Client: My target is a thioredoxin domain-containing protein from Siphonobacter, possibly just one domain of it, and my binder is a nanobody.

Target sequence: MKAFEIVGPSQNLESVIRPVLLVFFGEAPAKALAGLVQKVKEEMERIRRGPVDVLGIESLYHPEVVRSFNVTIFPAFVLVEQGMERWRYEGMLNPEQLETALATPS

Starting nanobody: QVKLEESGGGLVQAGGSLRLSCAASGSTDRIGLMGWFRQAPGKEREFVADIILPLERTYYADSVKGRFTIYRDNYKNTVYLQMNSLKPEDTAVYYCNAQLGNVPGIYWGQGTQVTVSS

Predicted starting complex, target first:
């Protein structure tokens, strides 16, 4: 492949079609929620029958990301697939309630 | 486990341009967010630009919109900050940061000095 940037949707096809779960952390340390986040990832992968990438966002360091997603309650969980927000939950999310939460239109 | 190395800083006249680079090395498999901050003497460190790599979405502080562009190299964990129409107010130490996608925490580079003379 040539060295310069390939523009267009095809070069990162796996990353474009894989959902990304954005997890917005507030002032509480992200480590305190790591176990919860891992359980949410695993349950979401089970329900959706496919892989889900997780990206934790330290909101104090990324204010424009927080503004762009209009996040106001932390922690927040935002699922993005194919460039579109598919689902969100703002607040503490119980993994056992995830299937019901995913069925609710955002 | 991730090291960030900034380069490309220097002295430039107002109206000029510089391109900063941030190369990430080490356990870089899951870097999901990279960005730039800056700190002028006597001021708090402030946000400049972010890129969410899996989404390829970019974000800018209002003070740099239209003048600065963040972008990445698809083959490397390297991001660039193209800085055009530089002003003396842009004088600062510029820091790269990175977050791993599945590991909490933020990694910072050592900083590179940008000085814009009037």

Where do they meet?

Consultant: The site spans the target's loop bearing Tyr61 and His62, the following helix through Phe69, and strands carrying Val20, Leu22, Asp53, Leu55 and Val80. Every structure and outcome here is a computed prediction, with no binding measurements behind it. Numbering is sequential along each chain, not an antibody scheme. Replacements are always in the binder, and each variant is compared with the incumbent, the best design so far.

Client: Does the variant with Gly32Val and Leu33Val gain or lose affinity?

Consultant: It is predicted to lose a great deal. In the binder's CDR1, Gly32 grazes target Leu55 and Leu33 rests against target His62. The variant has no reliable docked position. Valine adds bulk at one position and shortens reach at the other, and either could be responsible.

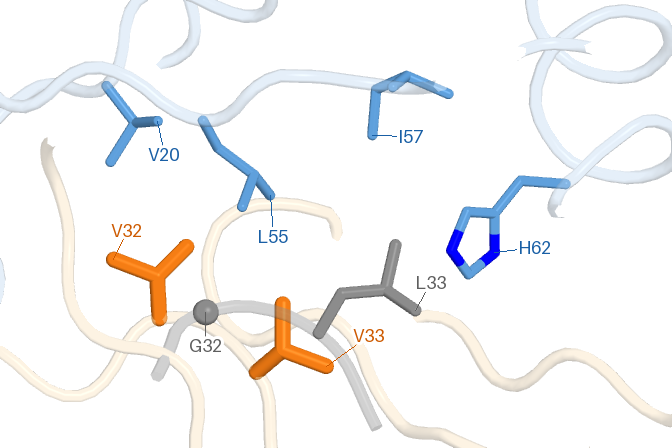
Gly32Val and Leu33Val near target Leu55 and His62, with old side chains gray, new ones orange and target residues blue. Dashes in these pictures mark polar contacts in a single prediction; some don't hold up in repeat predictions, and the text doesn't count them.

Client: Will the target be bound less tightly after Leu33His and Asp50Gln?

Consultant: Yes, far less tightly in the prediction. Binder Leu33 and CDR2's Asp50 both touch target His62, the aspartate through a hydrogen bond. No convincing complex emerges, perhaps because the histidine loses a greasy neighbour and a charged partner together.

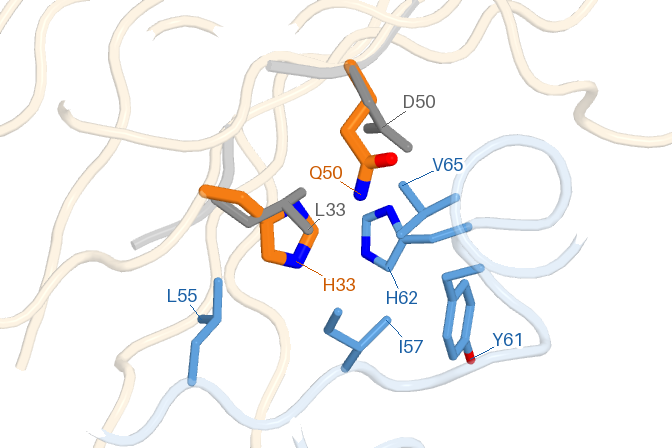
Leu33His and Asp50Gln, laid onto the earlier pose, near target Tyr61, His62 and Val65.

Client: Would Asp50Lys with Tyr59Lys be worth keeping?

Consultant: No, predicted binding declines sharply, and the placement becomes uncertain. Binder Tyr59, in CDR2, lies across target Glu64, Val65 and Ser68. Lysine offers no flat ring for that helix, and at position 50 it reverses the charge facing target His62.

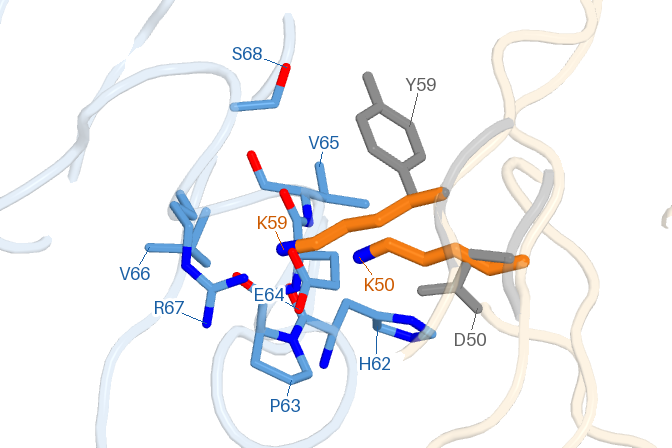
Asp50Lys and Tyr59Lys, laid onto the earlier pose, near target His62, Glu64, Val65 and Ser68.

Client: Do Asp50Pro and Tyr59Arg make the nanobody bind better?

Consultant: No, it is predicted to bind much worse, with no dependable pose. Proline cannot reproduce the aspartate's hydrogen bond to target His62 and may distort the binder's strand. Arginine might in principle pair with target Glu64, but nothing suggests a rescue.

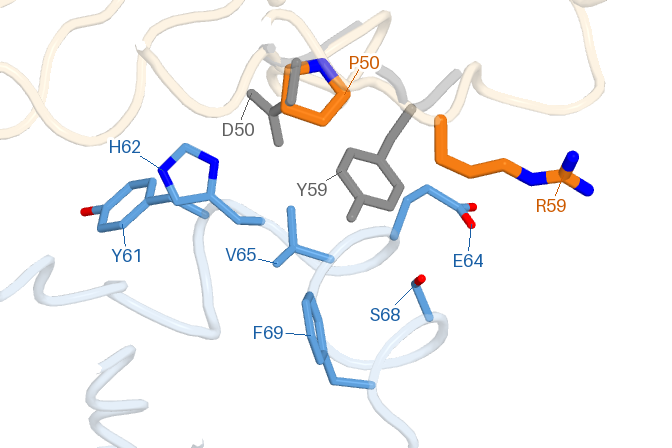
Asp50Pro and Tyr59Arg, laid onto the earlier pose, near target His62, Glu64 and Ser68.

Client: What do Ile52Ala and Leu55Ile do to affinity?

Consultant: They greatly reduce the predicted affinity. In CDR2, binder Ile52 touches target Val65, and binder Leu55 nestles against target Val20 and Val80. The variant finds no clear seat. Both replacements stay nonpolar, so size and shape probably matter on this patch.

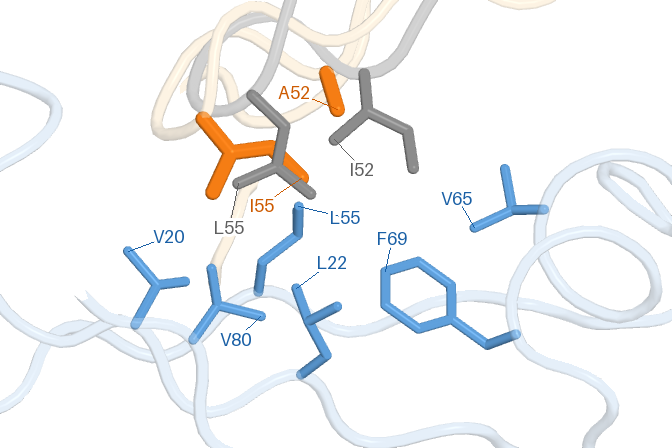
Ile52Ala and Leu55Ile near target Val20, Val65 and Val80.

Client: Does the variant with Asp50Glu and Ile106Tyr gain or lose?

Consultant: Neither, by the prediction, so the incumbent stays. Binder Glu50 preserves the hydrogen bond to target His62. In CDR3, Tyr106 covers target Glu58 and Tyr61 as isoleucine does, and also bonds to that histidine. However, the pose shifts and binder Phe37 leaves target Tyr61, so gains and losses may cancel.

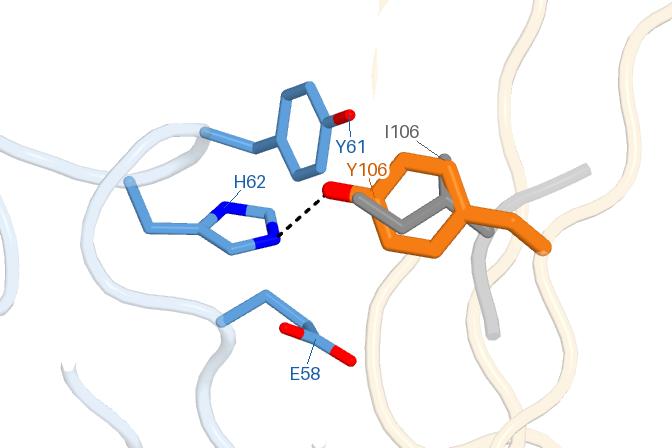
Ile106Tyr near target Glu58, Tyr61 and His62.

Client: Will the target be bound less tightly after Gly32Ala and Gln99Asn?

Consultant: No, more tightly in the model, and this becomes the incumbent. Binder Ala32 still only brushes target Leu55. In CDR3, the shorter Asn99 keeps glutamine's hydrogen bond to target His62 but gives up target Glu58. The pose shifts, bringing binder Ile31 against target Val20, Asp53 and Leu55 while some CDR2 packing is lost. That reseating may be the benefit, though neither replacement can be credited alone.

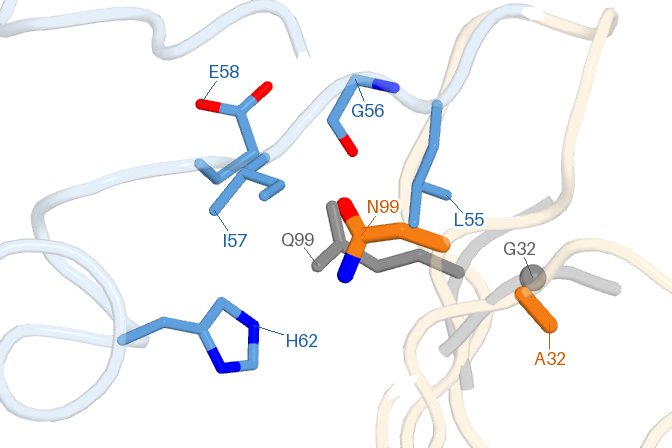
Gly32Ala and Gln99Asn near target Leu55, Glu58 and His62.

Client: Would Arg30Ser with Glu56Gly be worth keeping?

Consultant: Yes, predicted binding improves, and both carry forward. Neither position, in CDR1 and CDR2 respectively, touches the target steadily before or after. The pose adjusts so that binder Pro54 takes over from Ile31 against target Val20. The contacts offer little explanation, so the effect may be indirect.

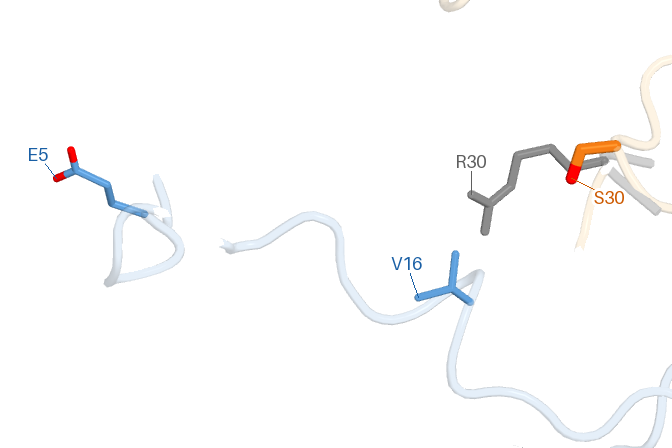
Arg30Ser with target Glu5 and Val16.

Client: Do Asp50His and Tyr59Glu improve binding?

Consultant: No, modelled binding is far worse, without a trustworthy pose. In the incumbent, binder Asp50 bonds to target His62, and binder Tyr59 both packs on the helix and bonds to target Ser68. Histidine removes the acid, while glutamate discards the ring and may be repelled by target Glu64.

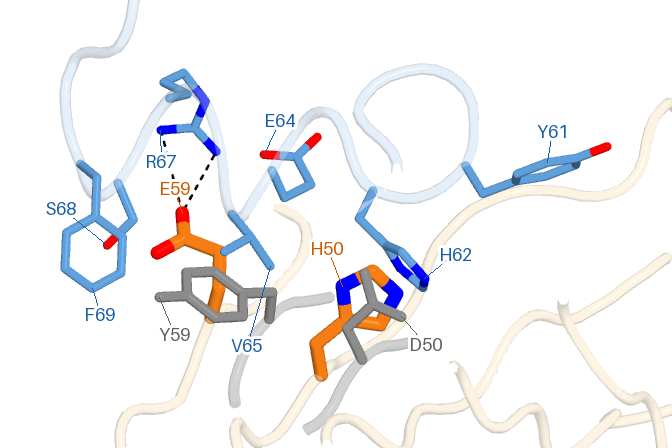
Asp50His and Tyr59Glu near target His62, Glu64, Val65 and Ser68.

Client: What do Leu55Ile and Asn99Arg do to affinity?

Consultant: They cut it sharply in the prediction, leaving the docking unresolved. Binder Leu55 touches target Val80, and binder Asn99 here bonds to target His62 and the backbone of target Glu58. Arginine may be too long for that space, but Leu55Ile also appears in an earlier undocked variant and is equally suspect.

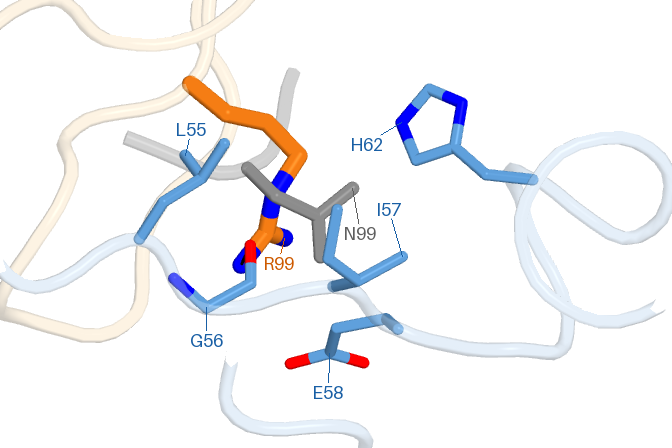
Asn99Arg near target Gly56, Glu58 and His62.

Client: Does the variant with Leu33Arg and Tyr59His gain or lose?

Consultant: It loses heavily, as modelled, with no settled pose. Binder Leu33 now sits among target Ile57, His62 and Val65, largely nonpolar surroundings that would probably suit a charge poorly. Histidine keeps a ring at binder position 59, but a smaller one that may not span the target helix.

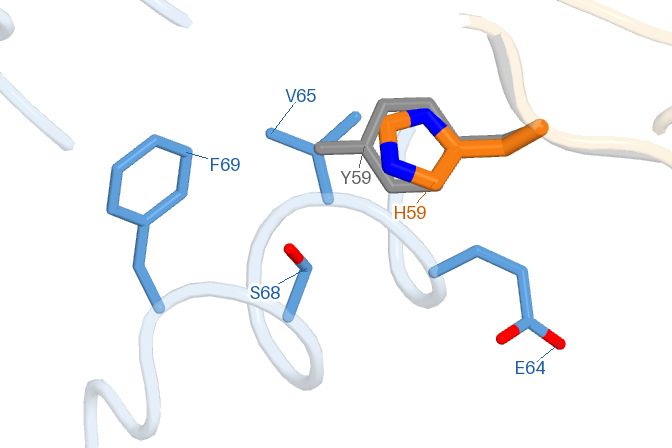
Tyr59His, laid onto the earlier pose, near target Glu64, Val65 and Ser68.

Client: Will the target be bound less tightly after Arg57Met and Ile106Tyr?

Consultant: Yes, much less tightly, the prediction says. In CDR2, Met57 keeps arginine's contact with target Phe69 and adds target Phe4. Binder Tyr106 keeps target Tyr61 but loses Glu58, and the shifted pose pulls binder Leu33 off target Ile57 and Val65. Tyr106 is tolerated earlier, which casts suspicion on methionine, though the background differs.

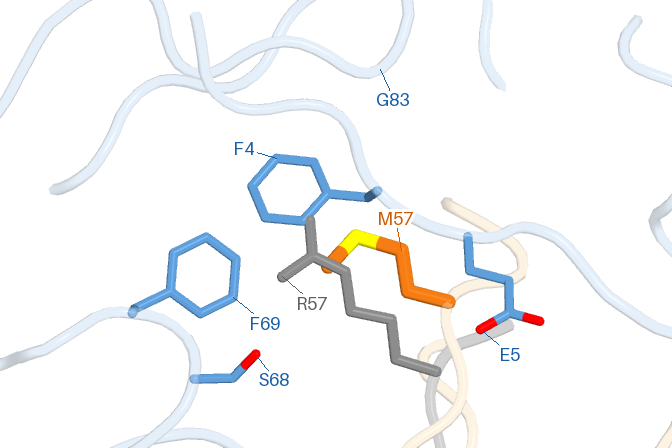
Arg57Met near target Phe4, Phe69 and Gly83.

Client: Would Pro54Phe with Asn99Asp be worth keeping?

Consultant: No, predicted binding falls steeply. Binder Phe54 in CDR2 still meets target Val20, and binder Asp99 still bonds to target His62. The pose shifts, with binder Leu33 trading target Ile57 and Val65 for target Leu55. Ring bulk or a second acid near binder Asp50 could be costly, but the contacts do not settle it.

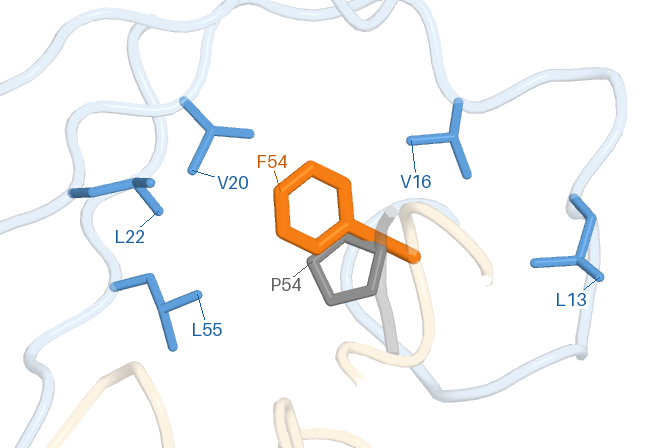
Pro54Phe near target Val16, Val20 and Leu22.

Client: Do Leu33Ile and Asn102Gln make it bind better?

Consultant: No, it is expected to bind far worse, with no credible pose. Binder Asn102 in CDR3 has no stable partner in this incumbent, whereas Leu33 touches target Ile57, His62 and Val65. Isoleucine's branching near the backbone is therefore the likelier problem, though it is not isolated.

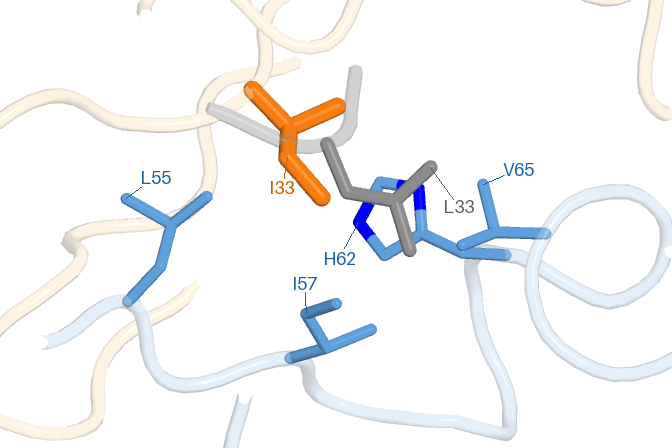
Leu33Ile near target Ile57, His62 and Val65.

Client: What do Pro54Val and Gly101Lys do to affinity?

Consultant: They raise the predicted affinity, making a new incumbent. Binder Val54 keeps proline's contact with target Val20. In CDR3, Gly101 only skims target Val54 and Leu55, whereas Lys101 lies against target Asp53 and forms a salt bridge. Binder Leu33 moves much as it does in the Pro54Phe variant, so the charge pair is a more plausible explanation than that movement, although valine may contribute.

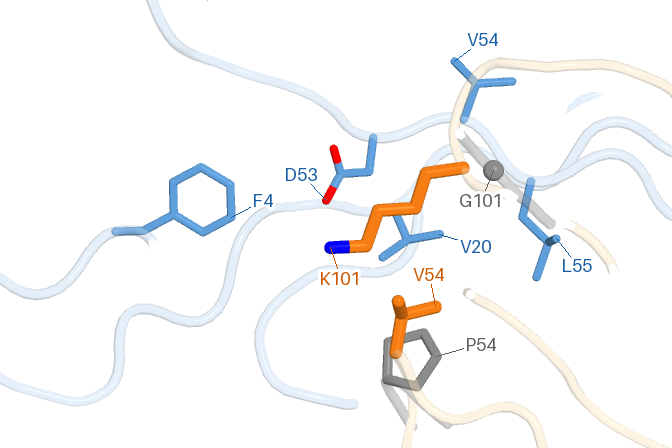
Pro54Val and Gly101Lys near target Val20, Asp53 and Leu55.

Client: Does the variant with Ser30Arg and Asn99Glu gain or lose?

Consultant: It loses affinity in the prediction. Binder Arg30, like serine, finds no lasting contact. Binder Glu99 keeps the hydrogen bond to target His62 and adds packing there, so lost contacts are not the explanation. An acid may be unwelcome here, as the Asn99Asp variant hints, but restoring arginine also undoes part of an earlier improvement.

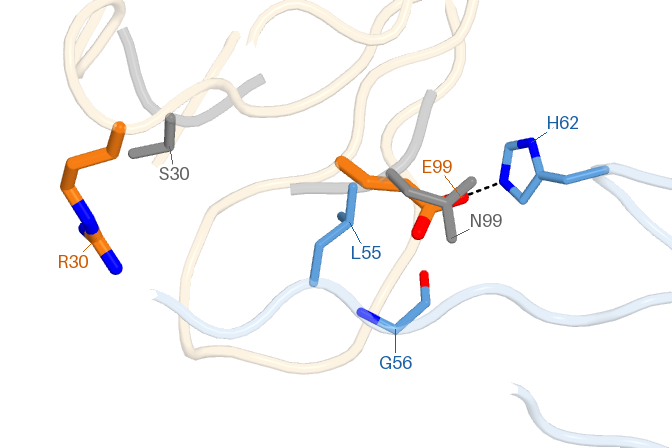
Ser30Arg and Asn99Glu with target Leu55, Gly56 and His62.

Client: Will the target be bound less tightly after Asn99Thr and Asn102Phe?

Consultant: Yes, far less tightly, as computed. Binder Thr99 touches target Leu55 but drops the bond to target His62. Binder Asn102 now rests on target Lys41 and grips the backbone of target Val54 with both its side chain and its own backbone. Phenylalanine keeps the packing and the backbone pairing, but loses the side-chain bond. The added nonpolar contact apparently cannot repay the lost hydrogen bonds.

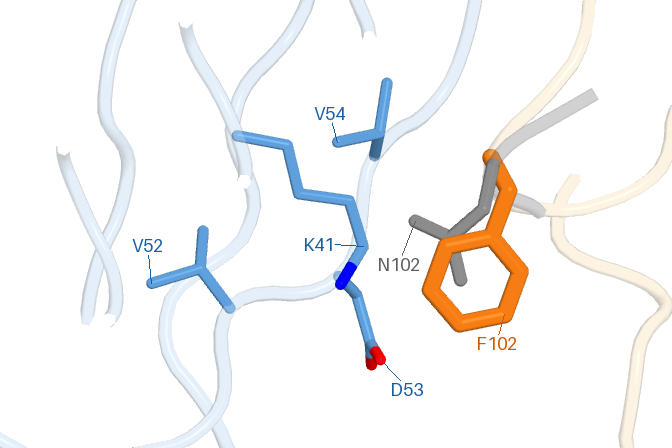
Asn102Phe near target Lys41, Asp53 and Val54.

Client: Would Leu55His with Tyr59Gly be worth keeping?

Consultant: No, predicted binding declines greatly. Binder Leu55 fits against target Val20, Leu22 and Val80, while histidine keeps only Val80 of these and touches target Phe69. Binder Gly59 scarcely reaches target Glu64 and loses Val65 and Ser68. The pose shifts, and weaker packing at both places probably contributes.

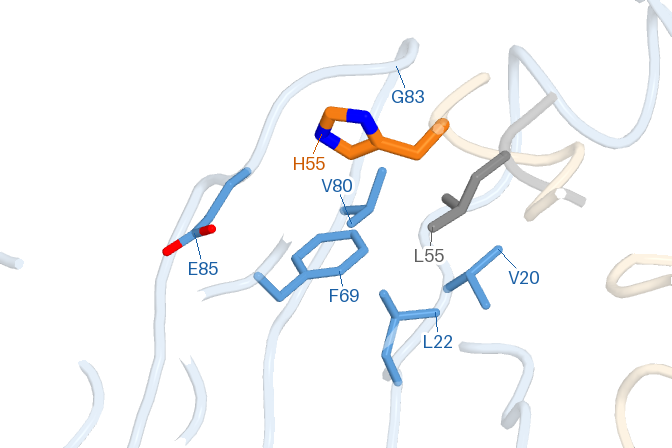
Leu55His near target Val20, Leu22, Phe69 and Val80.

Client: Do Leu55Lys and Tyr59Glu make it bind better?

Consultant: No, predicted binding is far worse, and no firm pose remains. Lysine would bring a charge to the target's hydrophobic Val20, Leu22 and Val80, while glutamate would replace the ring with an acid beside target Glu64. Either is a plausible cause.

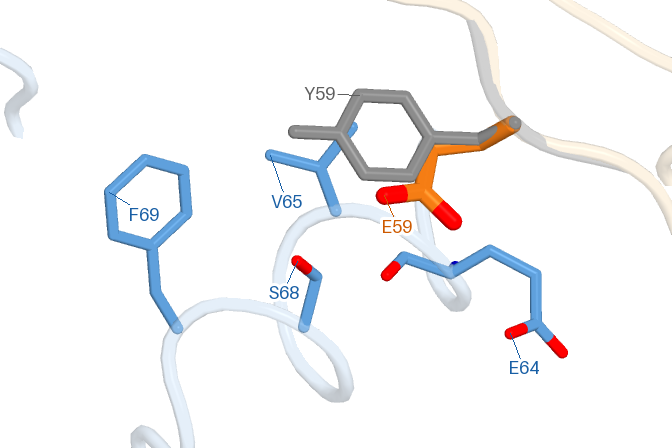
Tyr59Glu, laid onto the earlier pose, near target Glu64, Val65 and Ser68.

Client: Which design comes out best overall?

Consultant: The one carrying Arg30Ser, Gly32Ala, Pro54Val, Glu56Gly, Gln99Asn and Gly101Lys. It is predicted to bind far better than the starting nanobody, and its interface is modelled with confidence.

Final sequence: QVKLEESGGGLVQAGGSLRLSCAASGSTDSIALMGWFRQAPGKEREFVADIILVLGRTYYADSVKGRFTIYRDNYKNTVYLQMNSLKPEDTAVYYCNANLKNVPGIYWGQGTQVTVSS

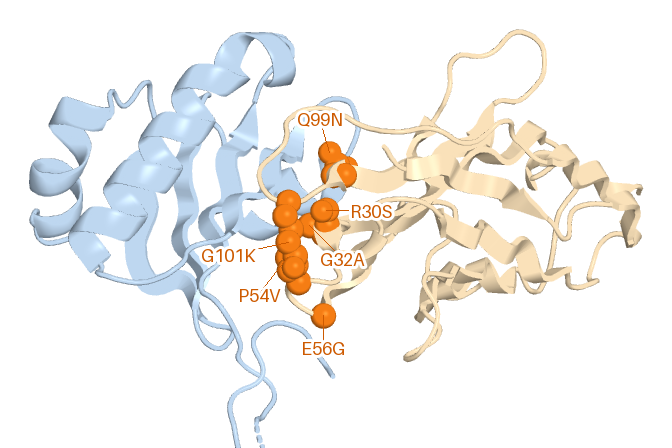
The whole final complex, with the target pale blue, the binder pale orange and side chains that differ from the start as orange spheres.

Client: So what does this target want from a binder?

Consultant: Around target His62, the predictions favor leucine at binder position 33, an acid at 50 and a neutral amide at 99, with asparagine in the best design. They favor binder Leu55 and a compact Val54 on the hydrophobic strand patch, and Ile52 and Tyr59 against the target helix. Binder Phe37, Ile106 and Trp108 pack around target Tyr61, while Phe47 covers target Pro63 and Glu64, although those framework residues are never varied.

Along the target's strand, they favor a small Ala32 from the binder against target Leu55, Lys101 opposite target Asp53, and Asn102 bonding to the backbone of target Val54.

They disfavor losing the acid at binder position 50 or the tyrosine at 59, placing a charge at 33, 55 or 99, and even swapping leucine for isoleucine at 33 or 55. Since every variant pairs replacements, each preference is an inference, and together they suggest that shape and well-placed polar partners count for more than simply adding contacts.